Client: My target is Skp, an outer membrane chaperone from Alphaproteobacteria, and the site lies along its helices.

The target sequence, possibly one domain, is: MEFNIPIPFAVLDVQVILRDAAAVKDIREQITKYGTKFEEEIEKERNEIRNANQELARQRTILSPEAFAGKRQQFEQRVVDVQKLVQQRQQELDVSRNEAMNTVNQAYMKIVSDIAAERNLALIVRKDQTAFSTPALDVTKEILDRLDKQLPKVKVAEPGKDAAKSKVAKPGKK

My 63-residue minibinder starts as: MEELIKKFAQGRLGLKEKYVRFLLEITFDYLKTLYGASEEELEREFREAFKEYGAKPEKYFDD

Consultant: The structures and binding effects here are all computed predictions, not measurements. The binder's second helix lies against hydrophobic target residues, including F38, I42, F75 and V86, while its first helix and connecting loop reach target Q83, Q87 and Q90. Every mutation is in the binder, and each design is compared with the incumbent, the best so far.

Client: Does F8Y, in the first helix, weaken or strengthen the association?

Consultant: It is predicted to strengthen it, and becomes the incumbent. F8 only grazes target Q83, whereas Y8 rests against target V79 and makes a backbone hydrogen bond with Q83. The ring may simply sit better.

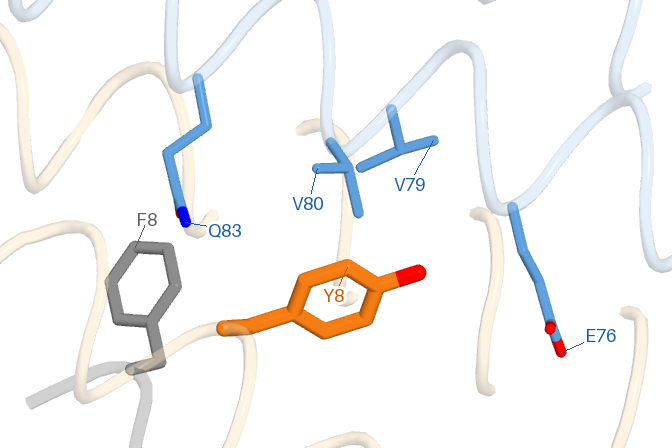
F8Y, with the old side chain gray, the new one orange, and target E76, V79, V80 and Q83 blue. Dashes in these pictures mark polar contacts in a single prediction; only those that persist from model to model count as bonds in the text.

Client: Imagine changing only K16S, in the loop. How would affinity compare?

Consultant: Predicted affinity is far lower. K16 leans on target Q90 and forms a backbone hydrogen bond with it. The serine design has no reliable modelled placement, so blaming the lost side-chain contact is only a guess.

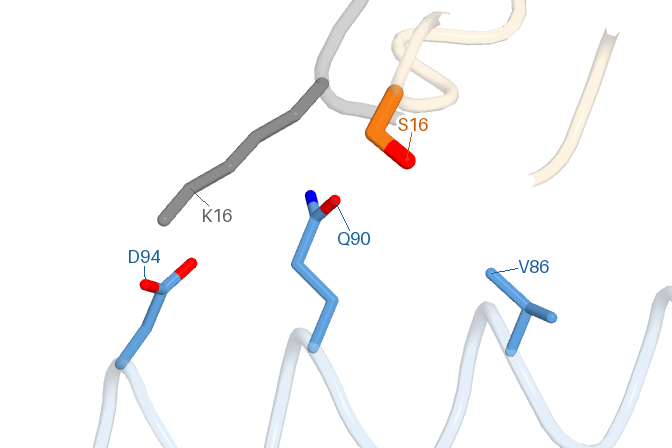
K16S overlaid on the earlier design's pose, near target V86, Q90 and D94.

Client: Does Y19L, in the second helix, retain less affinity?

Consultant: Yes, far less is predicted. Y19 covers target F38, I42 and V86. Leucine may be too small for that hydrophobic patch, though this design's position is too uncertain to show new contacts.

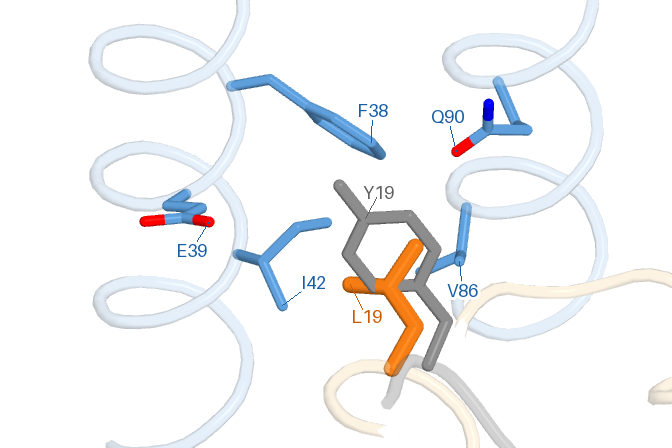
Y19L near target F38, I42 and V86.

Client: Does Y8M weaken or strengthen binding?

Consultant: It greatly weakens predicted binding. Y8 meets target V79 and Q83, while methionine yields no trustworthy arrangement. A flexible chain may be a poor substitute for a flat ring here.

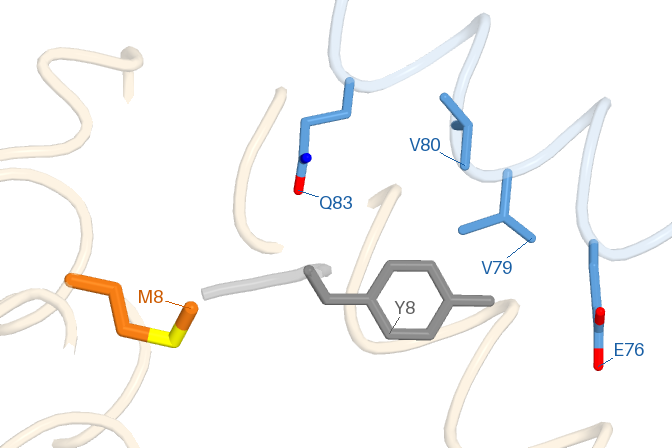
Y8M overlaid on the earlier design's pose, near target V79 and Q83.

Client: Suppose the only difference is L15S, in the loop. How does affinity compare?

Consultant: It is expected to be far lower. L15 nestles against target V86 and Q87. Small, polar serine probably gives up that cover, although the design cannot be placed with confidence.

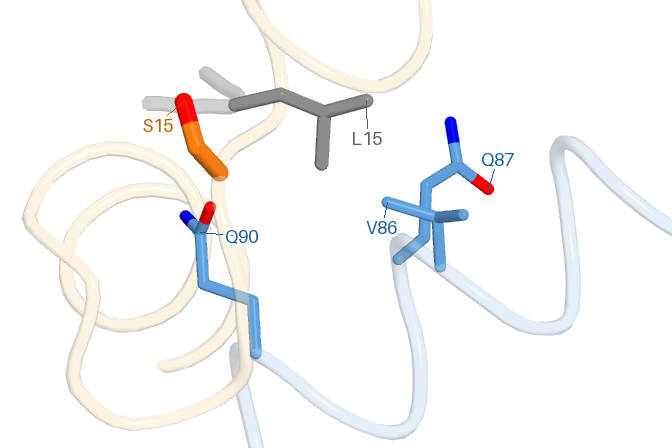
L15S overlaid on the earlier design's pose, near target V86, Q87 and Q90.

Client: Do R12M and F22M together retain less affinity?

Consultant: No, the design is predicted to hold more, and both carry forward. In the first helix, R12 hydrogen-bonds to target Q83, which M12 scarcely reaches. In the second, F22 contacts target I42 and R46, while M22 keeps I42. Elsewhere, binder Y8 gains a hydrogen bond to target E76's backbone, binder Y30 loses its bond to E76, and binder K18 and E25 settle against target E39 and R46. The interface may be reseating, but neither mutation can be credited alone.

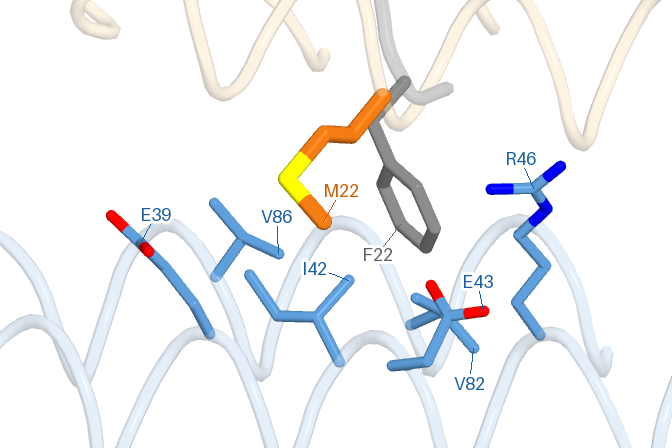
F22M near target I42, R46, V82 and V86.

Client: Does L15F loosen or tighten the association?

Consultant: The prediction is looser, so L15 stays. Leucine touches target V86, Q87 and Q90; phenylalanine loses Q90, and binder G11 loses its backbone hydrogen bond with Q87. Shape seems to matter here alongside hydrophobicity.

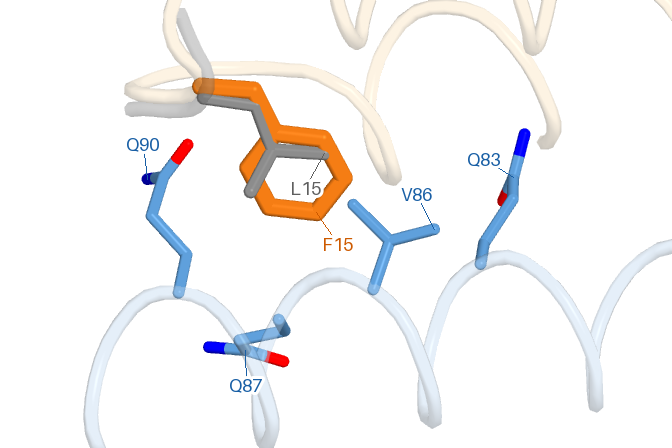
L15F near target V86, Q87 and Q90.

Client: Imagine the incumbent with just Y8F. Where would its affinity stand?

Consultant: Higher, by prediction, so F8 returns. It gives up tyrosine's hydrogen bond to target E76's backbone and its contact with target V80, but lies against E76 and V79 and keeps the backbone bond with Q83. These contacts don't clearly explain the reversal; the preferred ring may depend on the background, which now includes binder M12 and M22.

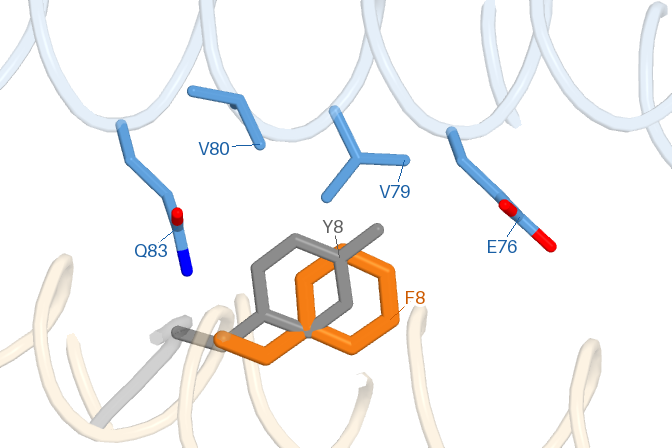
Y8F near target E76, V79, V80 and Q83.

Client: On this background, does Y19L retain less affinity?

Consultant: Yes, it is predicted to retain less. Y19 contacts target F38, E39 and V86, while leucine trades E39 for Q90. Losing on both backgrounds suggests that this patch prefers the longer, aromatic side chain.

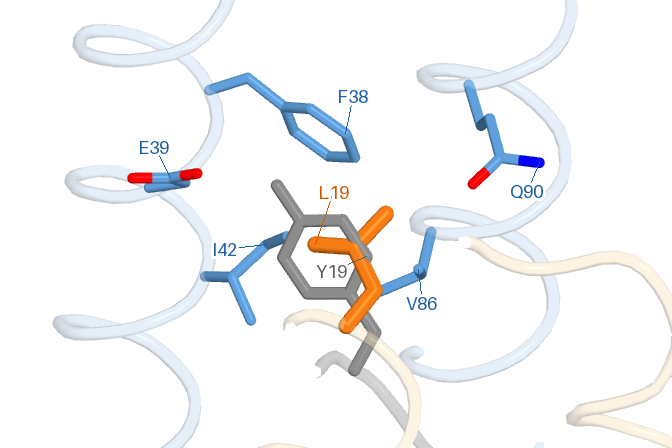
Y19L near target F38, E39, V86 and Q90.

Client: Does F8I weaken or strengthen the association?

Consultant: It weakens the computed association sharply. The backbone hydrogen bond with target Q83 survives, but the ring's contacts with target E76 and V79 vanish. Branched isoleucine apparently cannot span that surface.

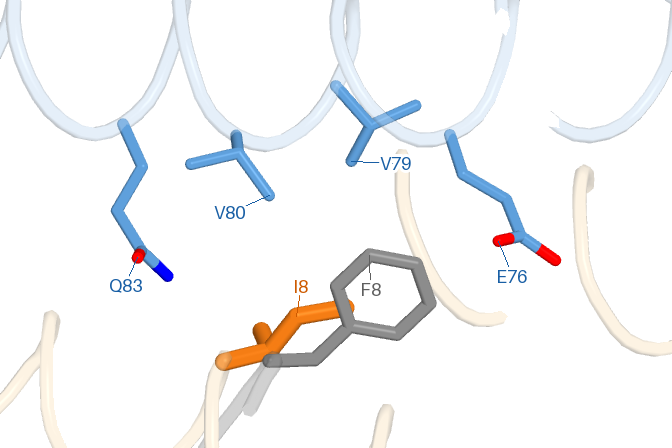
F8I near target E76, V79 and Q83.

Client: Picture Y19Q as the sole mutation. How would affinity compare?

Consultant: Modelled affinity is lower. Glutamine keeps target V86 but loses tyrosine's contacts with target F38 and E39, again suggesting that a broad ring suits this patch.

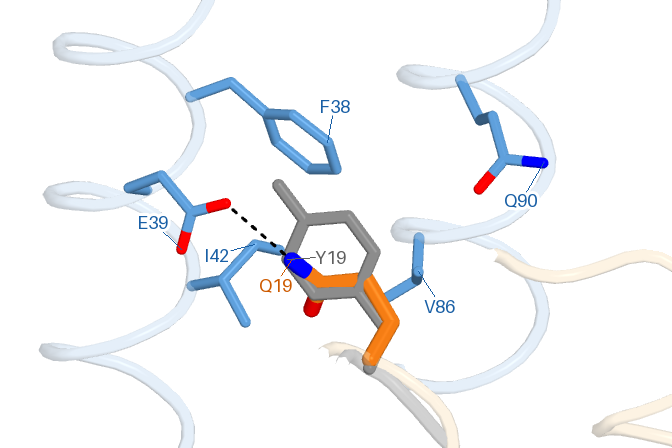
Y19Q near target F38, E39 and V86.

Client: Does E25Q, in the second helix, retain less affinity?

Consultant: Yes, less is expected. E25 forms a salt bridge with target R46. Glutamine still touches and hydrogen-bonds to that arginine, but probably cannot replace the attraction between opposite charges.

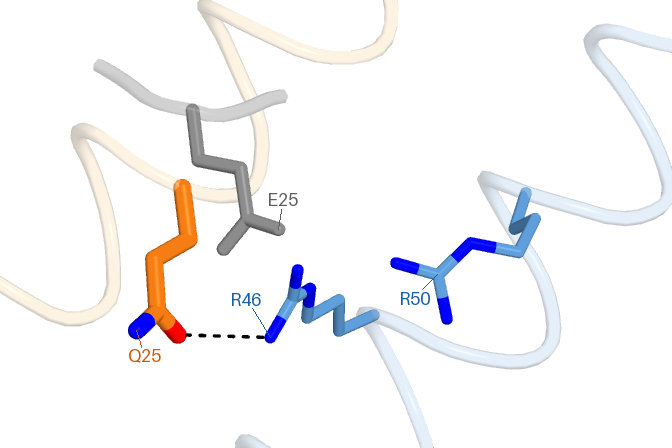
E25Q near target R46 and R50.

Client: Does K7F, in the first helix, weaken or strengthen binding?

Consultant: It is predicted to do neither, so K7 stays. Both side chains rest on target V80, suggesting that lysine's carbon chain already provides what the ring offers.

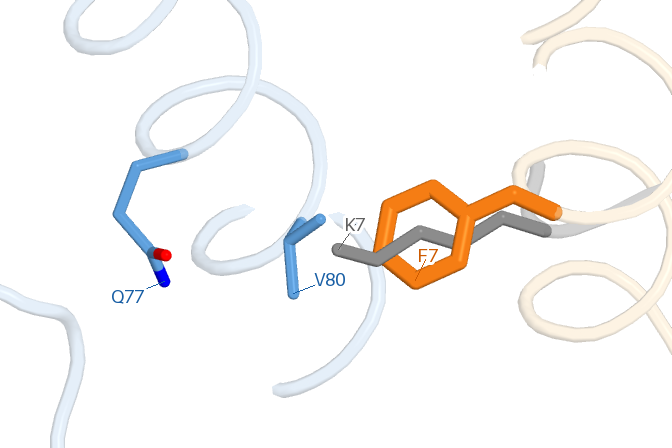
K7F near target Q77 and V80.

Client: Imagine combining E25Q with Y30R, both in the second helix. How would affinity compare?

Consultant: Computed affinity is far lower. The salt bridge with target R46 again becomes a hydrogen bond. Y30 contacts target N53, L56, F75 and E76, hydrogen-bonding to E76; arginine keeps N53 and F75 and adds I49, but loses L56 and E76. The drop exceeds that for E25Q alone, so Y30R probably adds harm, at least in this pairing.

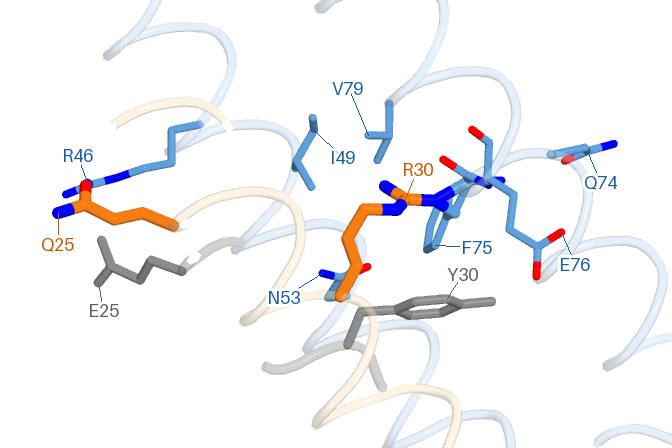
Y30R and E25Q near target R46, I49, N53, F75 and E76.

Client: Does M12H retain less affinity?

Consultant: No, predicted affinity is about the same, and M12 stays. Histidine hydrogen-bonds to target Q83, which methionine merely brushes. That bond may do little more than replace one with water.

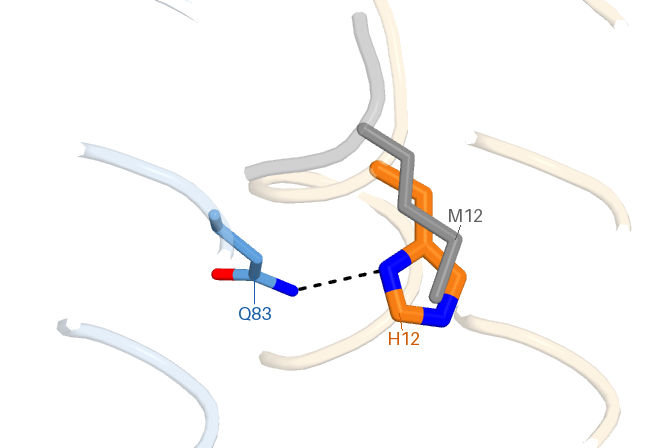
M12H near target Q83.

Client: Does L23F, in the second helix, weaken or strengthen the association?

Consultant: It strengthens the predicted association and is kept. L23 contacts target Q83, while phenylalanine also reaches target V82 and V86. Binder Y19 and M22 gain contact with target I42 too. The larger ring plausibly fills hydrophobic space that leucine leaves open.

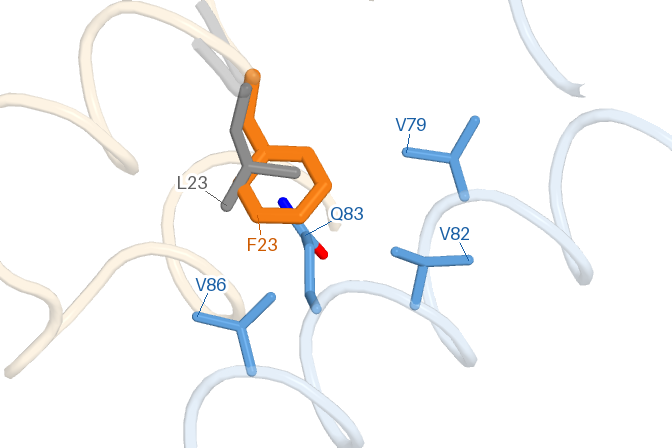
L23F near target V82, Q83 and V86.

Client: Suppose a design differs only by K16L. How does its affinity compare?

Consultant: It is predicted to be roughly unchanged, so K16 stays. Both residues lie against target Q90 and make the backbone hydrogen bond with it. Given serine's result, side-chain bulk seems more important here than charge.

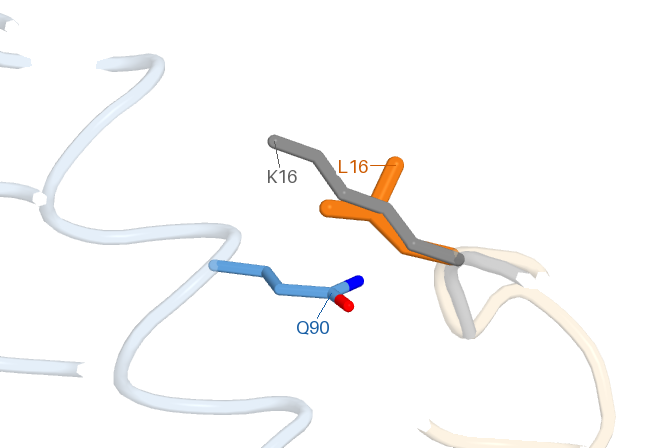
K16L near target Q90.

Client: Which design is best overall?

Consultant: The one carrying R12M, F22M and L23F, with position 8 back at phenylalanine. Its predicted binding is far better than the starting design's, and its interface is modelled with confidence.

Its sequence is: MEELIKKFAQGMLGLKEKYVRMFLEITFDYLKTLYGASEEELEREFREAFKEYGAKPEKYFDD

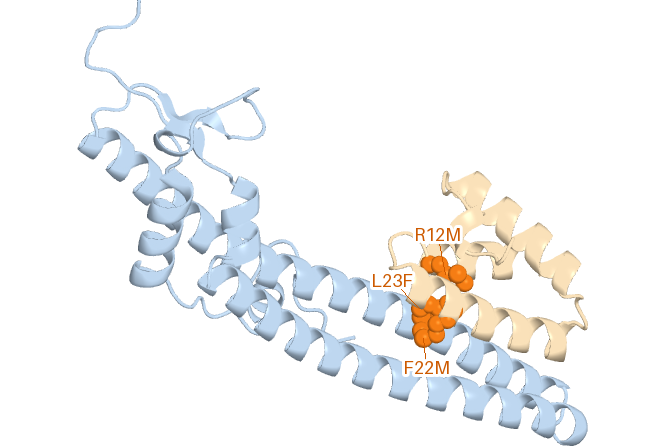
The whole final complex, with the target pale blue, the binder pale orange, and side chains that differ from the start as orange spheres.

Client: What does this target want from a binder?

Consultant: The predictions favor aromatic rings along its hydrophobic helical surface: binder F8 against target E76, V79 and V80, binder Y19 against target F38, I42 and V86, and binder F23 against target V82, Q83 and V86. Tyrosine can also serve at position 8, depending on background. Binder Y30, beside target F75 and E76, appears worth keeping, and binder M12 and M22 are favored together, though both conclusions rest on paired mutations.

They also favor a negative charge at binder position 25, facing target R46, leucine at 15, and a sizeable side chain such as lysine or leucine at 16, beside target Q90. Binder positions 7 and 12 look more tolerant. They argue against replacing the rings at 8, 19 or 30 with nonaromatic residues, neutralizing 25, enlarging 15 to phenylalanine, or shrinking 15 or 16 to serine.